A proline lodged within a strand, where prolines are uncommon, was the most distinctive residue of this site on the energy transducer TonB from Porphyromonas. Neighboring strands, helices and loops made up the rest of the surface.

The target sequence was: MKKALFLGLGLCLLALPGLSPDAQGQQPSSHLQQEDQKIYEVVDTEPGFPGGMSAMMKYLAENIRYPEAAVKAGKQGRVMVSFVVEADGSISHAKVARGISADLNKEALRVVRAMPKWEPGRHQGKVVRTRYVLPVVYRLK

The starting design, a 63-residue minibinder, was: MKIIVSEEEMEEMLEFFREFWDEFEEDYKENGGKPRPPIFVFVYPDGRVILEAFWDFFKKLLQ

Modelled complex:
């Protein structure tokens, strides 16, 4: 009665309504996975763009643009993009925590969502899910 | 990392940093009240993109 048997399905855990799925499902072994789901705000080693700052600069220089309509309208300032670097390095939960305008916000989000996988954060010897905030500062001059 | 060379550009960066610092500080408090060293991405209409680590940028402003 190895672990696989527990996922047998027809049990009272499977009686939890509101979950779809694979019926063996996404049951709430949630307390067993709480640390895996935790998103760290402060870590011993911050997550990082693959290849470091020079690679990140190249990616951004090739991909981010100051929207022309925003330039013409004289819009400038900072867009704070918040996202999670997952344990596998993927980017999730990208959102604008502080914005300026729809066009500036959209461009910052687009570029973040298109990033390659990052090197994940580490805390107390473990790879962890880490929140990262990227300030994108649009300046006219 | 490139350095902004003119005193005029430095003063503009300082003023911009002050405005950013206030909003950034609010986000830090909401996210646990501890400072983090973000990388700033500066984007210009002529296509320049400049990256600065927060601590390196801050040290330059204090010199």
């Amino acid at each position: 009665m190895k672990k696989a048997l527990f996922l047998g399905l027809g049990l009272c855990l499977l009686a939890l309504p509101g979950l779809s799925p694979d019926a063996q499902g996404q049951q709430p072994s949630s307390h067993l996975q709480q640390e895996d789901q935790k998103i760290y705000e402060v870590v011993d080693t911050e997550p990082g763009f693959p290849g470091g700052m020079s690679a990140m600069m190249k990616y951004l220089a090739e991909n981010i643009r100051y929207p022309e309509a925003a330039v013409k309208a004289g819009k400038q300032g900072r867009v704070m993009v918040s996202f999670v670097v997952e344990a596998d390095g993927s980017i999730s939960h990208a959102k604008v925590a502080r914005g300026i305008s729809a066009d500036l916000n959209k461009e910052a989000l687009r570029v973040v969502r298109a990033m390659p996988k990052w090197e994940p954060g580490r805390h107390q010897g473990k790879v962890v899910r880490t929140r990262y905030v990227l300030p994108v500062v649009y300046r006219l001059k | 990392m490139k350095i902004i060379v003119s005193e005029e550009e430095m003063e503009e960066m300082l003023e911009f940093f002050r405005e950013f610092w206030d909003e950034f500080e609010e986000d830090y408090k909401e996210n646990g009240g501890k400072p983090r060293p973000p990388i700033f991405v500066f984007v210009y209409p002529d296509g320049r993109v400049i990256l600065e680590a927060f601590w390196d940028f801050f040290k330059k402003l204090l010199q």

All structures and binding outcomes described here were computed, and none was measured. Each step made one or more substitutions in the incumbent, the best design up to that point.

Step 1 made V41M in the binder's first strand, and the predicted consequence was weakened binding. Neither the starting design nor the variant could be placed reliably on the target, so no contacts explained the difference. The starting design remained the incumbent.

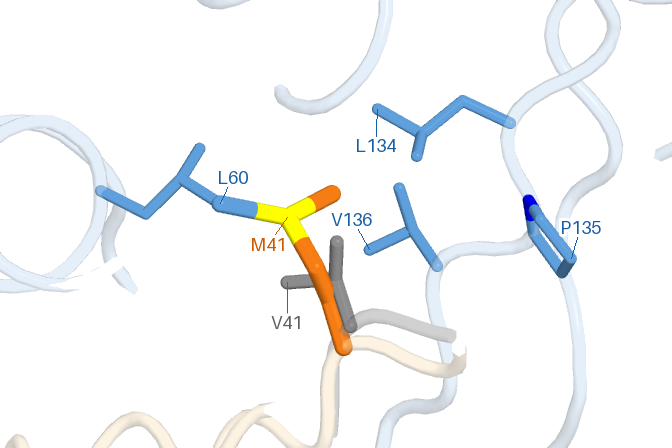
Binder V41M near target L60, L134, P135 and V136, with the old side chain gray, the new one orange and target residues blue. These views use one predicted model apiece and draw its polar contacts as dashes; a bond that most other predictions lack is treated as absent in the text.

Step 2 assessed the A53R variant, whose predicted binding was stronger than the incumbent's. The binder now took up a defined position, with R53, on its second strand, resting against target M53. Arginine's long aliphatic stem may have reached a methionine that alanine could not. A53R was carried forward.

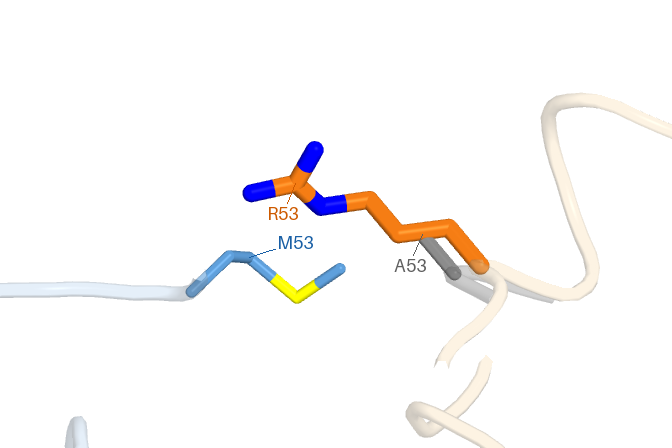
Binder A53R beside target M53.

Step 3 turned to E19R, which hurt modelled binding. E19, in the binder's first helix, had formed a salt bridge with target R78, whereas the arginine found no lasting partner. Reversing the charge probably exchanged attraction for repulsion, and E19 was kept.

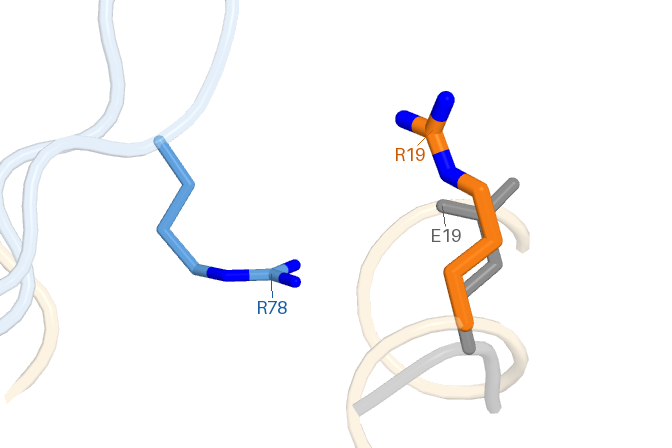
Binder E19R beside target R78.

In step 4, the binder bearing V43D was predicted to bind far worse than the incumbent. Binder V43 had lain against target I64, Y66 and Y138, while its backbone hydrogen-bonded to those of target V137 and R139. With aspartate, no dependable placement remained. The likely cost was burying a charge among hydrophobic side chains, just where the two proteins paired strands.

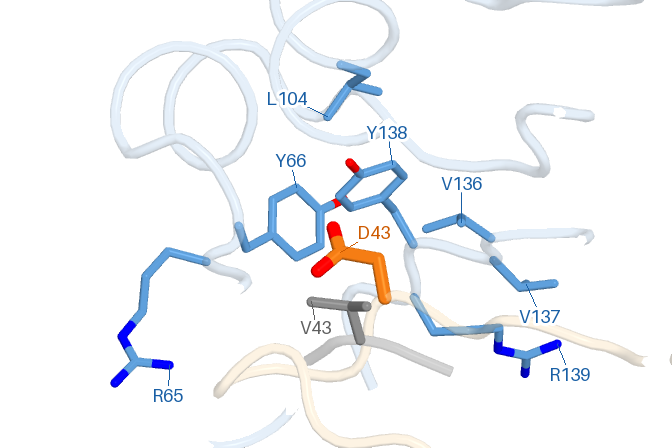
Binder V43D, laid onto the earlier pose, near target Y66, V137, Y138 and R139.

Step 5 combined E12Q+D27N+K34R, with weakened binding as the computed consequence. Binder E12 had grazed target R139 and K141, and binder D27 had no regular partner. K34, in a binder loop, had touched target V42 and hydrogen-bonded to the backbone of target V43. The variant's position was uncertain, so the loss could not be traced to any one substitution.

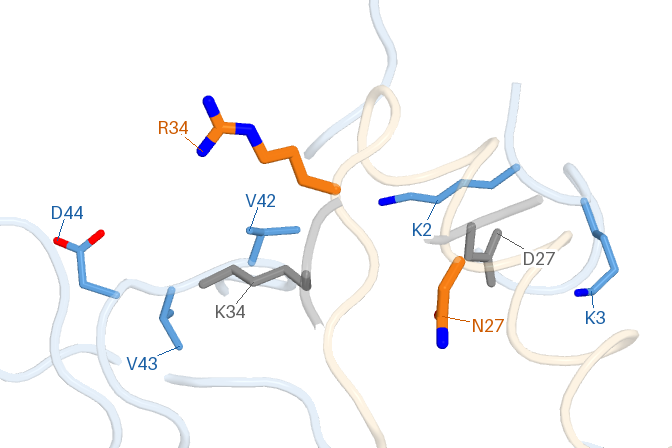
Binder K34R and D27N, laid onto the earlier pose, near target V42, V43 and D44.

Step 6 assessed V41M again, now alongside binder R53, and predicted binding was far weaker than the incumbent's. Binder V41 had nestled among target L60, L134 and V136, with backbone hydrogen bonds to target P135 and V137. The methionine variant had no settled placement. Short, branched valine favors strands, and a longer side chain plausibly did not fit beneath the paired backbones.

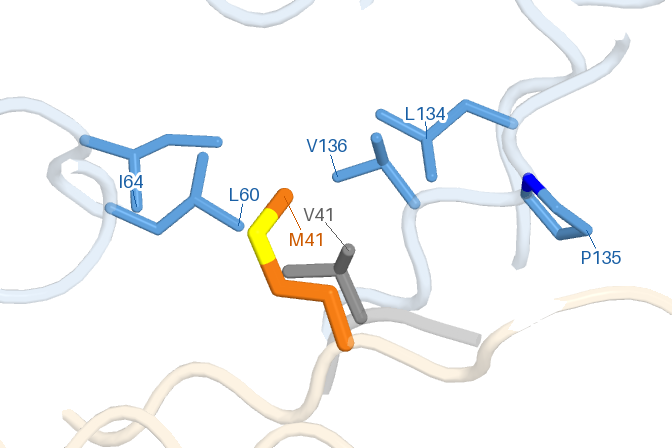
Binder V41M, laid onto the earlier pose, among target L60, I64, L134 and V136.

Step 7 concerned K34L+V41F+P45L, which badly hurt predicted binding. Binder P45, just past the first strand, had contacted target Y66, V71 and L140, and the other two positions also touched the target. The variant could not be positioned with confidence. Crowding by phenylalanine at binder position 41 would agree with the methionine results, although either leucine could have contributed.

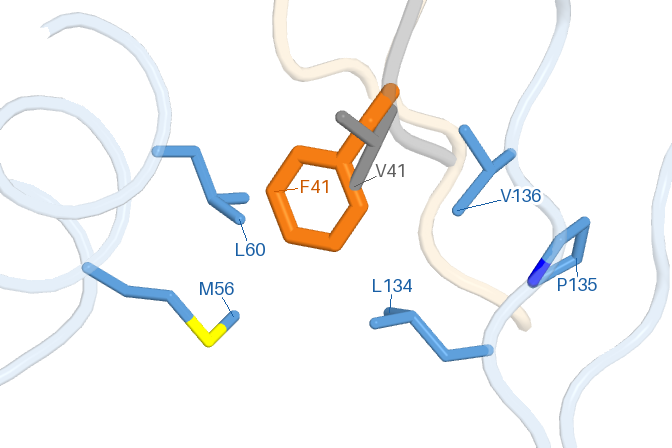
Binder V41F among target M56, L60, L134, P135 and V136.

The binder bearing F40K, in step 8, was expected to hold the target less well than the incumbent. F40, in the binder's first strand, had leaned on target P135, and the lysine variant lacked a reliable bound arrangement. Aromatic rings stack well on proline, and a flexible, charged chain was probably a poor replacement.

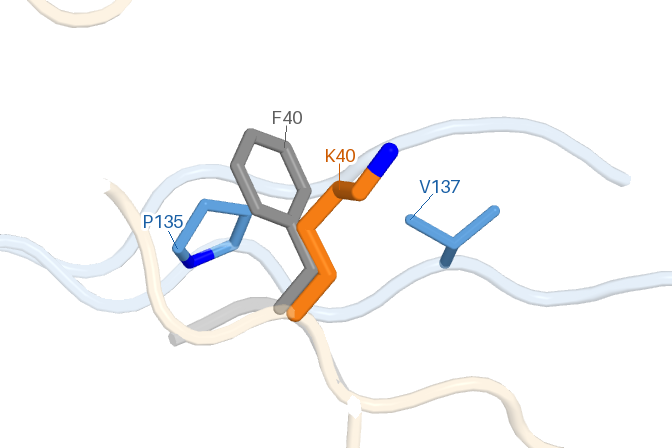
Binder F40K near target P135 and V137.

Step 9 introduced I3P+P45S+E52V, and the predicted consequence was strengthened binding. Binder S45 kept proline's contacts with target Y66, V71 and L140, and added hydrogen bonds to the backbones of target R139 and K141. Serine has the backbone amide hydrogen that proline lacks, which may have let the strand pairing extend.

Binder position 3 lost its contact with target M57, while binder V52 brushed target M53. Elsewhere, binder D46 reached target K141 and binder V49 reached target I64. No substitution was tested alone, and all three were carried forward.

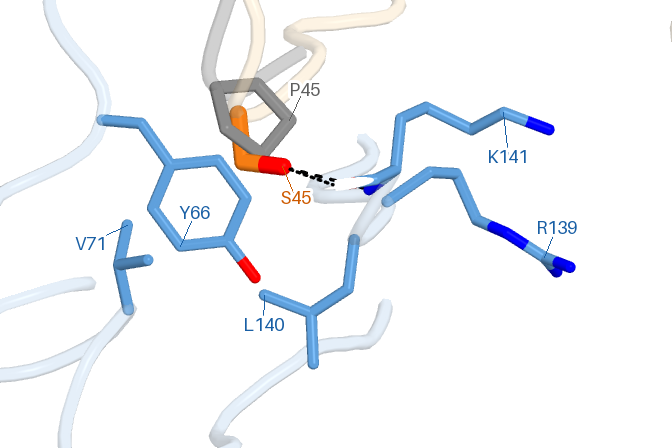
Binder P45S with target Y66, V71, R139, L140 and K141.

Step 10 assessed K34V+Y44D+D46Y, whose computed binding was far weaker than the incumbent's. Binder Y44 had lain along target R139 and K141, but aspartate only skimmed them despite its complementary charge. Binder position 34 left target V42, and binder V43 and V49 lost target Y66 and I64, respectively. A new hydrogen bond from binder Y46 to the target K141 backbone did not compensate. Losing the ring at position 44 was one plausible cause.

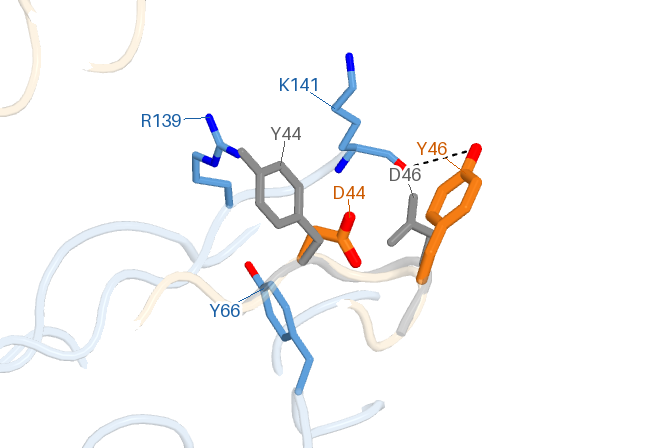
Binder Y44D and D46Y near target Y66, R139 and K141.

Step 11 took up K34R+F40W+Y44H, which hurt modelled binding. Binder R34 still touched target V42, and binder W40 spread from target P135 onto R78 and V137. However, binder H44 held target R139 without K141, and binder F16 shifted from target R78 to R139. The smaller ring at position 44 or crowding by tryptophan may have outweighed the added contacts.

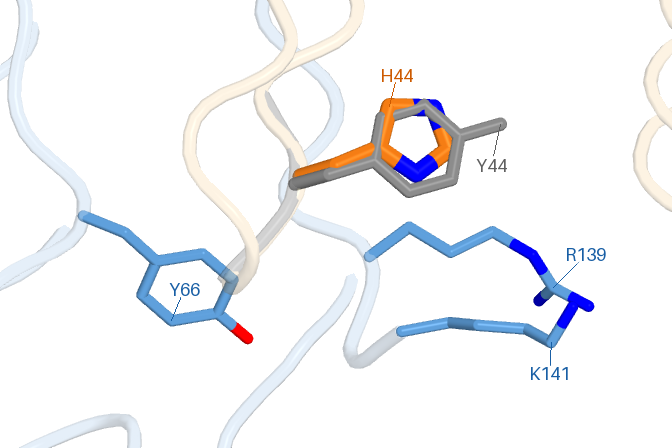
Binder Y44H near target Y66, R139 and K141.

In step 12, the binder bearing E12I+N31E+F42Y was predicted to bind worse than the incumbent. Binder position 12 gave up a faint contact with target K141, binder E31 settled against target V42, and binder Y42 covered target V137 as phenylalanine had. Binder E15 gained a salt bridge to target R139, but binder F16 lost target R78 and V137, and binder D46 lost target K141. Those indirect losses may have mattered, though their source was unclear.

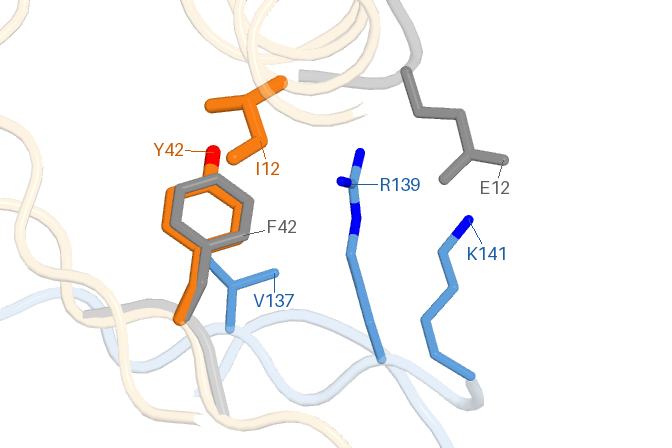
Binder F42Y and E12I near target V137, R139 and K141.

Step 13 made F16E, and the modelled consequence was strengthened binding. F16, in the binder's first helix, had rested on target R78 and V137. Glutamate preserved both contacts and added salt bridges to target R78 and R139. An acid apparently suited the space between two arginines better than a neutral ring did. F16E was carried forward.

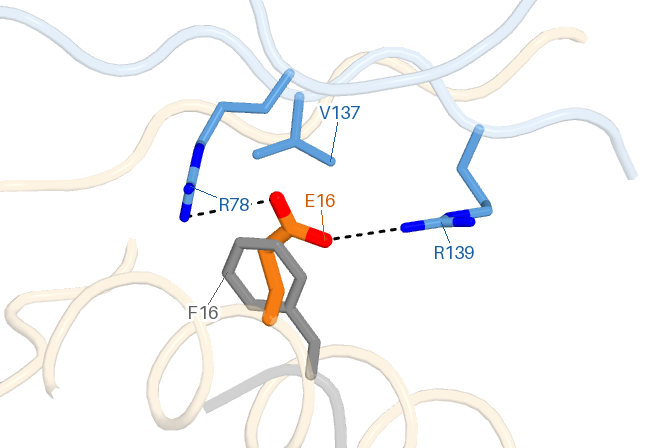
Binder F16E with target R78, V137 and R139.

Step 14 assessed M1S+I39Y+Y44F, and its predicted binding was stronger than the incumbent's. Binder I39 had touched target M53, whereas tyrosine reached both M53 and M56. Binder F44 stayed against target R139 and K141, suggesting that the hydroxyl was dispensable, and binder position 1 made no persistent contact in either form. In the binder's loop, P37 took over target P135 as binder P38 moved to target Y132. Aromatic packing on methionine was a reasonable but unisolated explanation, and all three substitutions joined the incumbent.

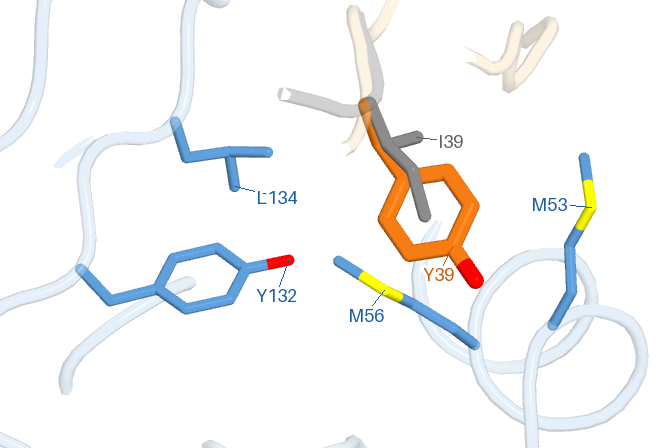
Binder I39Y with target M53, M56, Y132 and L134.

Step 15 turned to E9D+D22E+F40V, which hurt predicted binding. Binder D9 retained the salt bridge to target K141 but lost the longer glutamate's packing, and binder position 22 stayed out of the interface. Binder V40 still met target P135, though with a smaller side chain, and binder E12 lost a salt bridge to target R139. Either shortening could have been responsible.

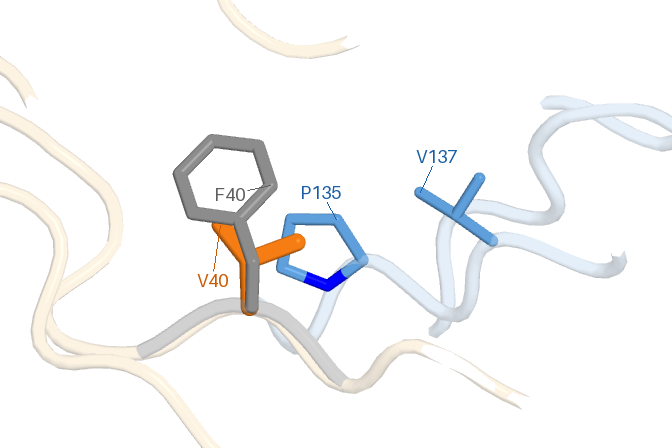
Binder F40V near target P135 and V137.

The binder bearing F20M+F24Q+P37Y, in step 16, was predicted to bind about as well as the incumbent. Binder M20 kept target R78 and exchanged target M80 for P135, while binder position 24 had no stable contact before or after. Binder Y37 extended from target P135 to M80 and V133, but binder V41 lost target L134. Gains and losses seemed to cancel, and the incumbent stayed.

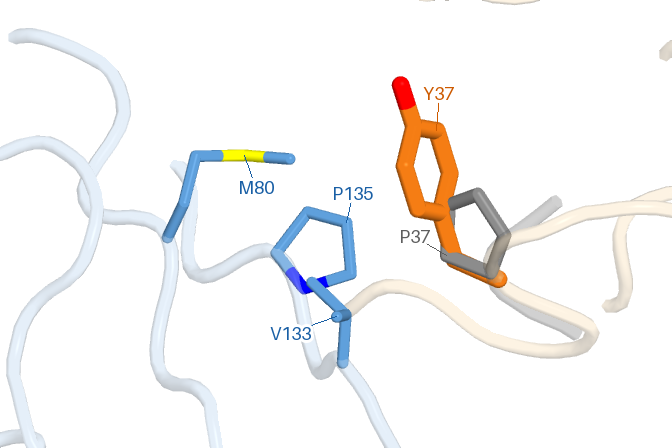
Binder P37Y with target M80, V133 and P135.

Step 17 made P37Y alone, and the computed consequence was weakened binding. Tyrosine again reached target M80, V133 and P135, while binder E12 lost its salt bridge to target R139. Proline's rigidity may have been worth more to this loop than the wider contact. By inference, F20M+F24Q had offset that cost in the previous step.

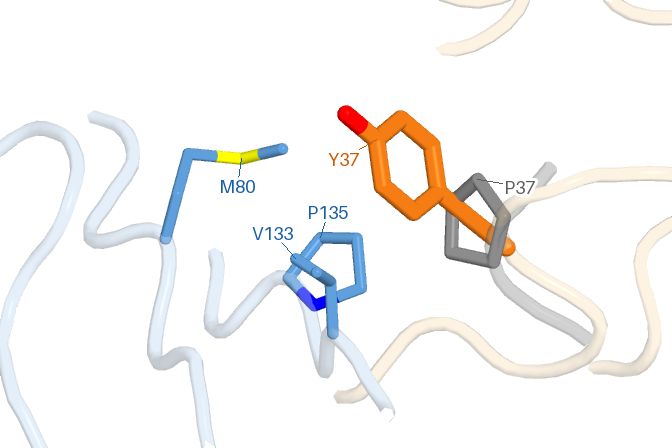
Binder P37Y beside target M80, V133 and P135.

Step 18 assessed P37Y+F40V+K59R, whose predicted binding was far weaker than the incumbent's. Binder Y37 made the same contacts as before, binder V40 remained on target P135, and binder F20 lost target M80. Position 59, in the binder's second helix, had no steady partner either way. Replacing both rings around target P135 may have compounded the damage, but the contacts did not fully explain its size.

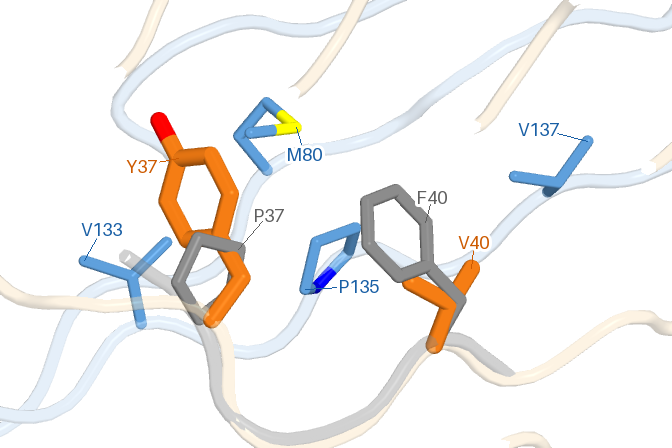
Binder P37Y and F40V with target M80, V133, P135 and V137.

Step 19 concerned E19W+E23Y+R53F, which badly hurt modelled binding. Binder E23 had formed salt bridges with target R78 and R98, and tyrosine replaced them with packing on target M80 and R98. Binder W19 lay against both arginines, where glutamate had only grazed R78, and binder F53 kept target M53. Added aromatic contact probably could not repay the lost charge pairing, although the substitutions were not separated.

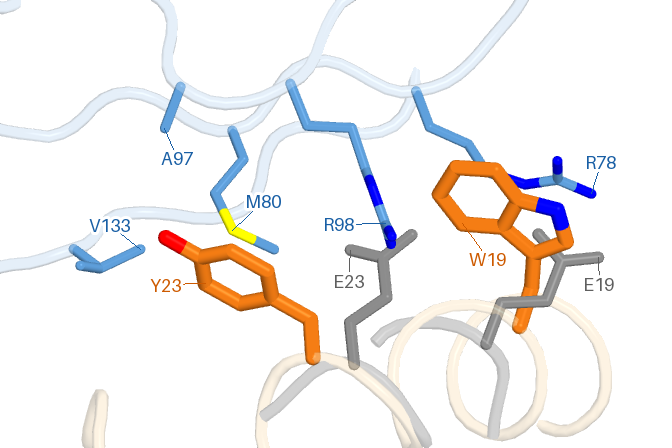
Binder E23Y and E19W near target R78, M80 and R98, with the old binder laid onto the new pose.

The best design overall was the incumbent from step 14, carrying M1S+I3P+F16E+I39Y+Y44F+P45S+E52V+A53R. Its predicted binding was far better than the starting design's, and its interface was modelled with confidence.

Its sequence was: SKPIVSEEEMEEMLEEFREFWDEFEEDYKENGGKPRPPYFVFVFSDGRVILVRFWDFFKKLLQ

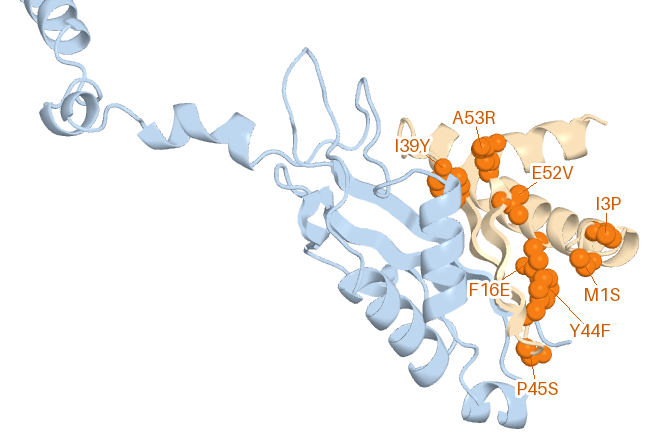
The final complex, with the target pale blue, the binder pale orange and side chains that differ from the start as orange spheres.

Above all, the predictions favored a binder strand paired with the target backbone from P135 to R139. Binder V41 and V43 anchored it with compact hydrophobic side chains, the first against target L60, L134 and V136, the second against target I64, Y66 and Y138. Around them, the preferred design placed aromatic rings: binder Y39 on target M53 and M56, F40 on target P135, F42 on target V137, and F44 along target R139 and K141. Binder S45 continued the backbone bonding, and binder V49, L51 and R53 covered the target's helical face. Of these flanking choices, only F40 and R53 were supported by single substitutions.

The predictions also favored acids along the binder's first helix, where E9, E12, E16 and E23 met the basic patch of target R78, R98, R139 and K141. They disfavored a longer side chain at binder position 41, aspartate at 43, positive charge at 19 or 40, and tyrosine alone in place of P37. With less certainty, because the evidence came from combined substitutions, they also argued against shrinking the rings at binder positions 40 and 44 or trading the helix's E19 and E23 for aromatics.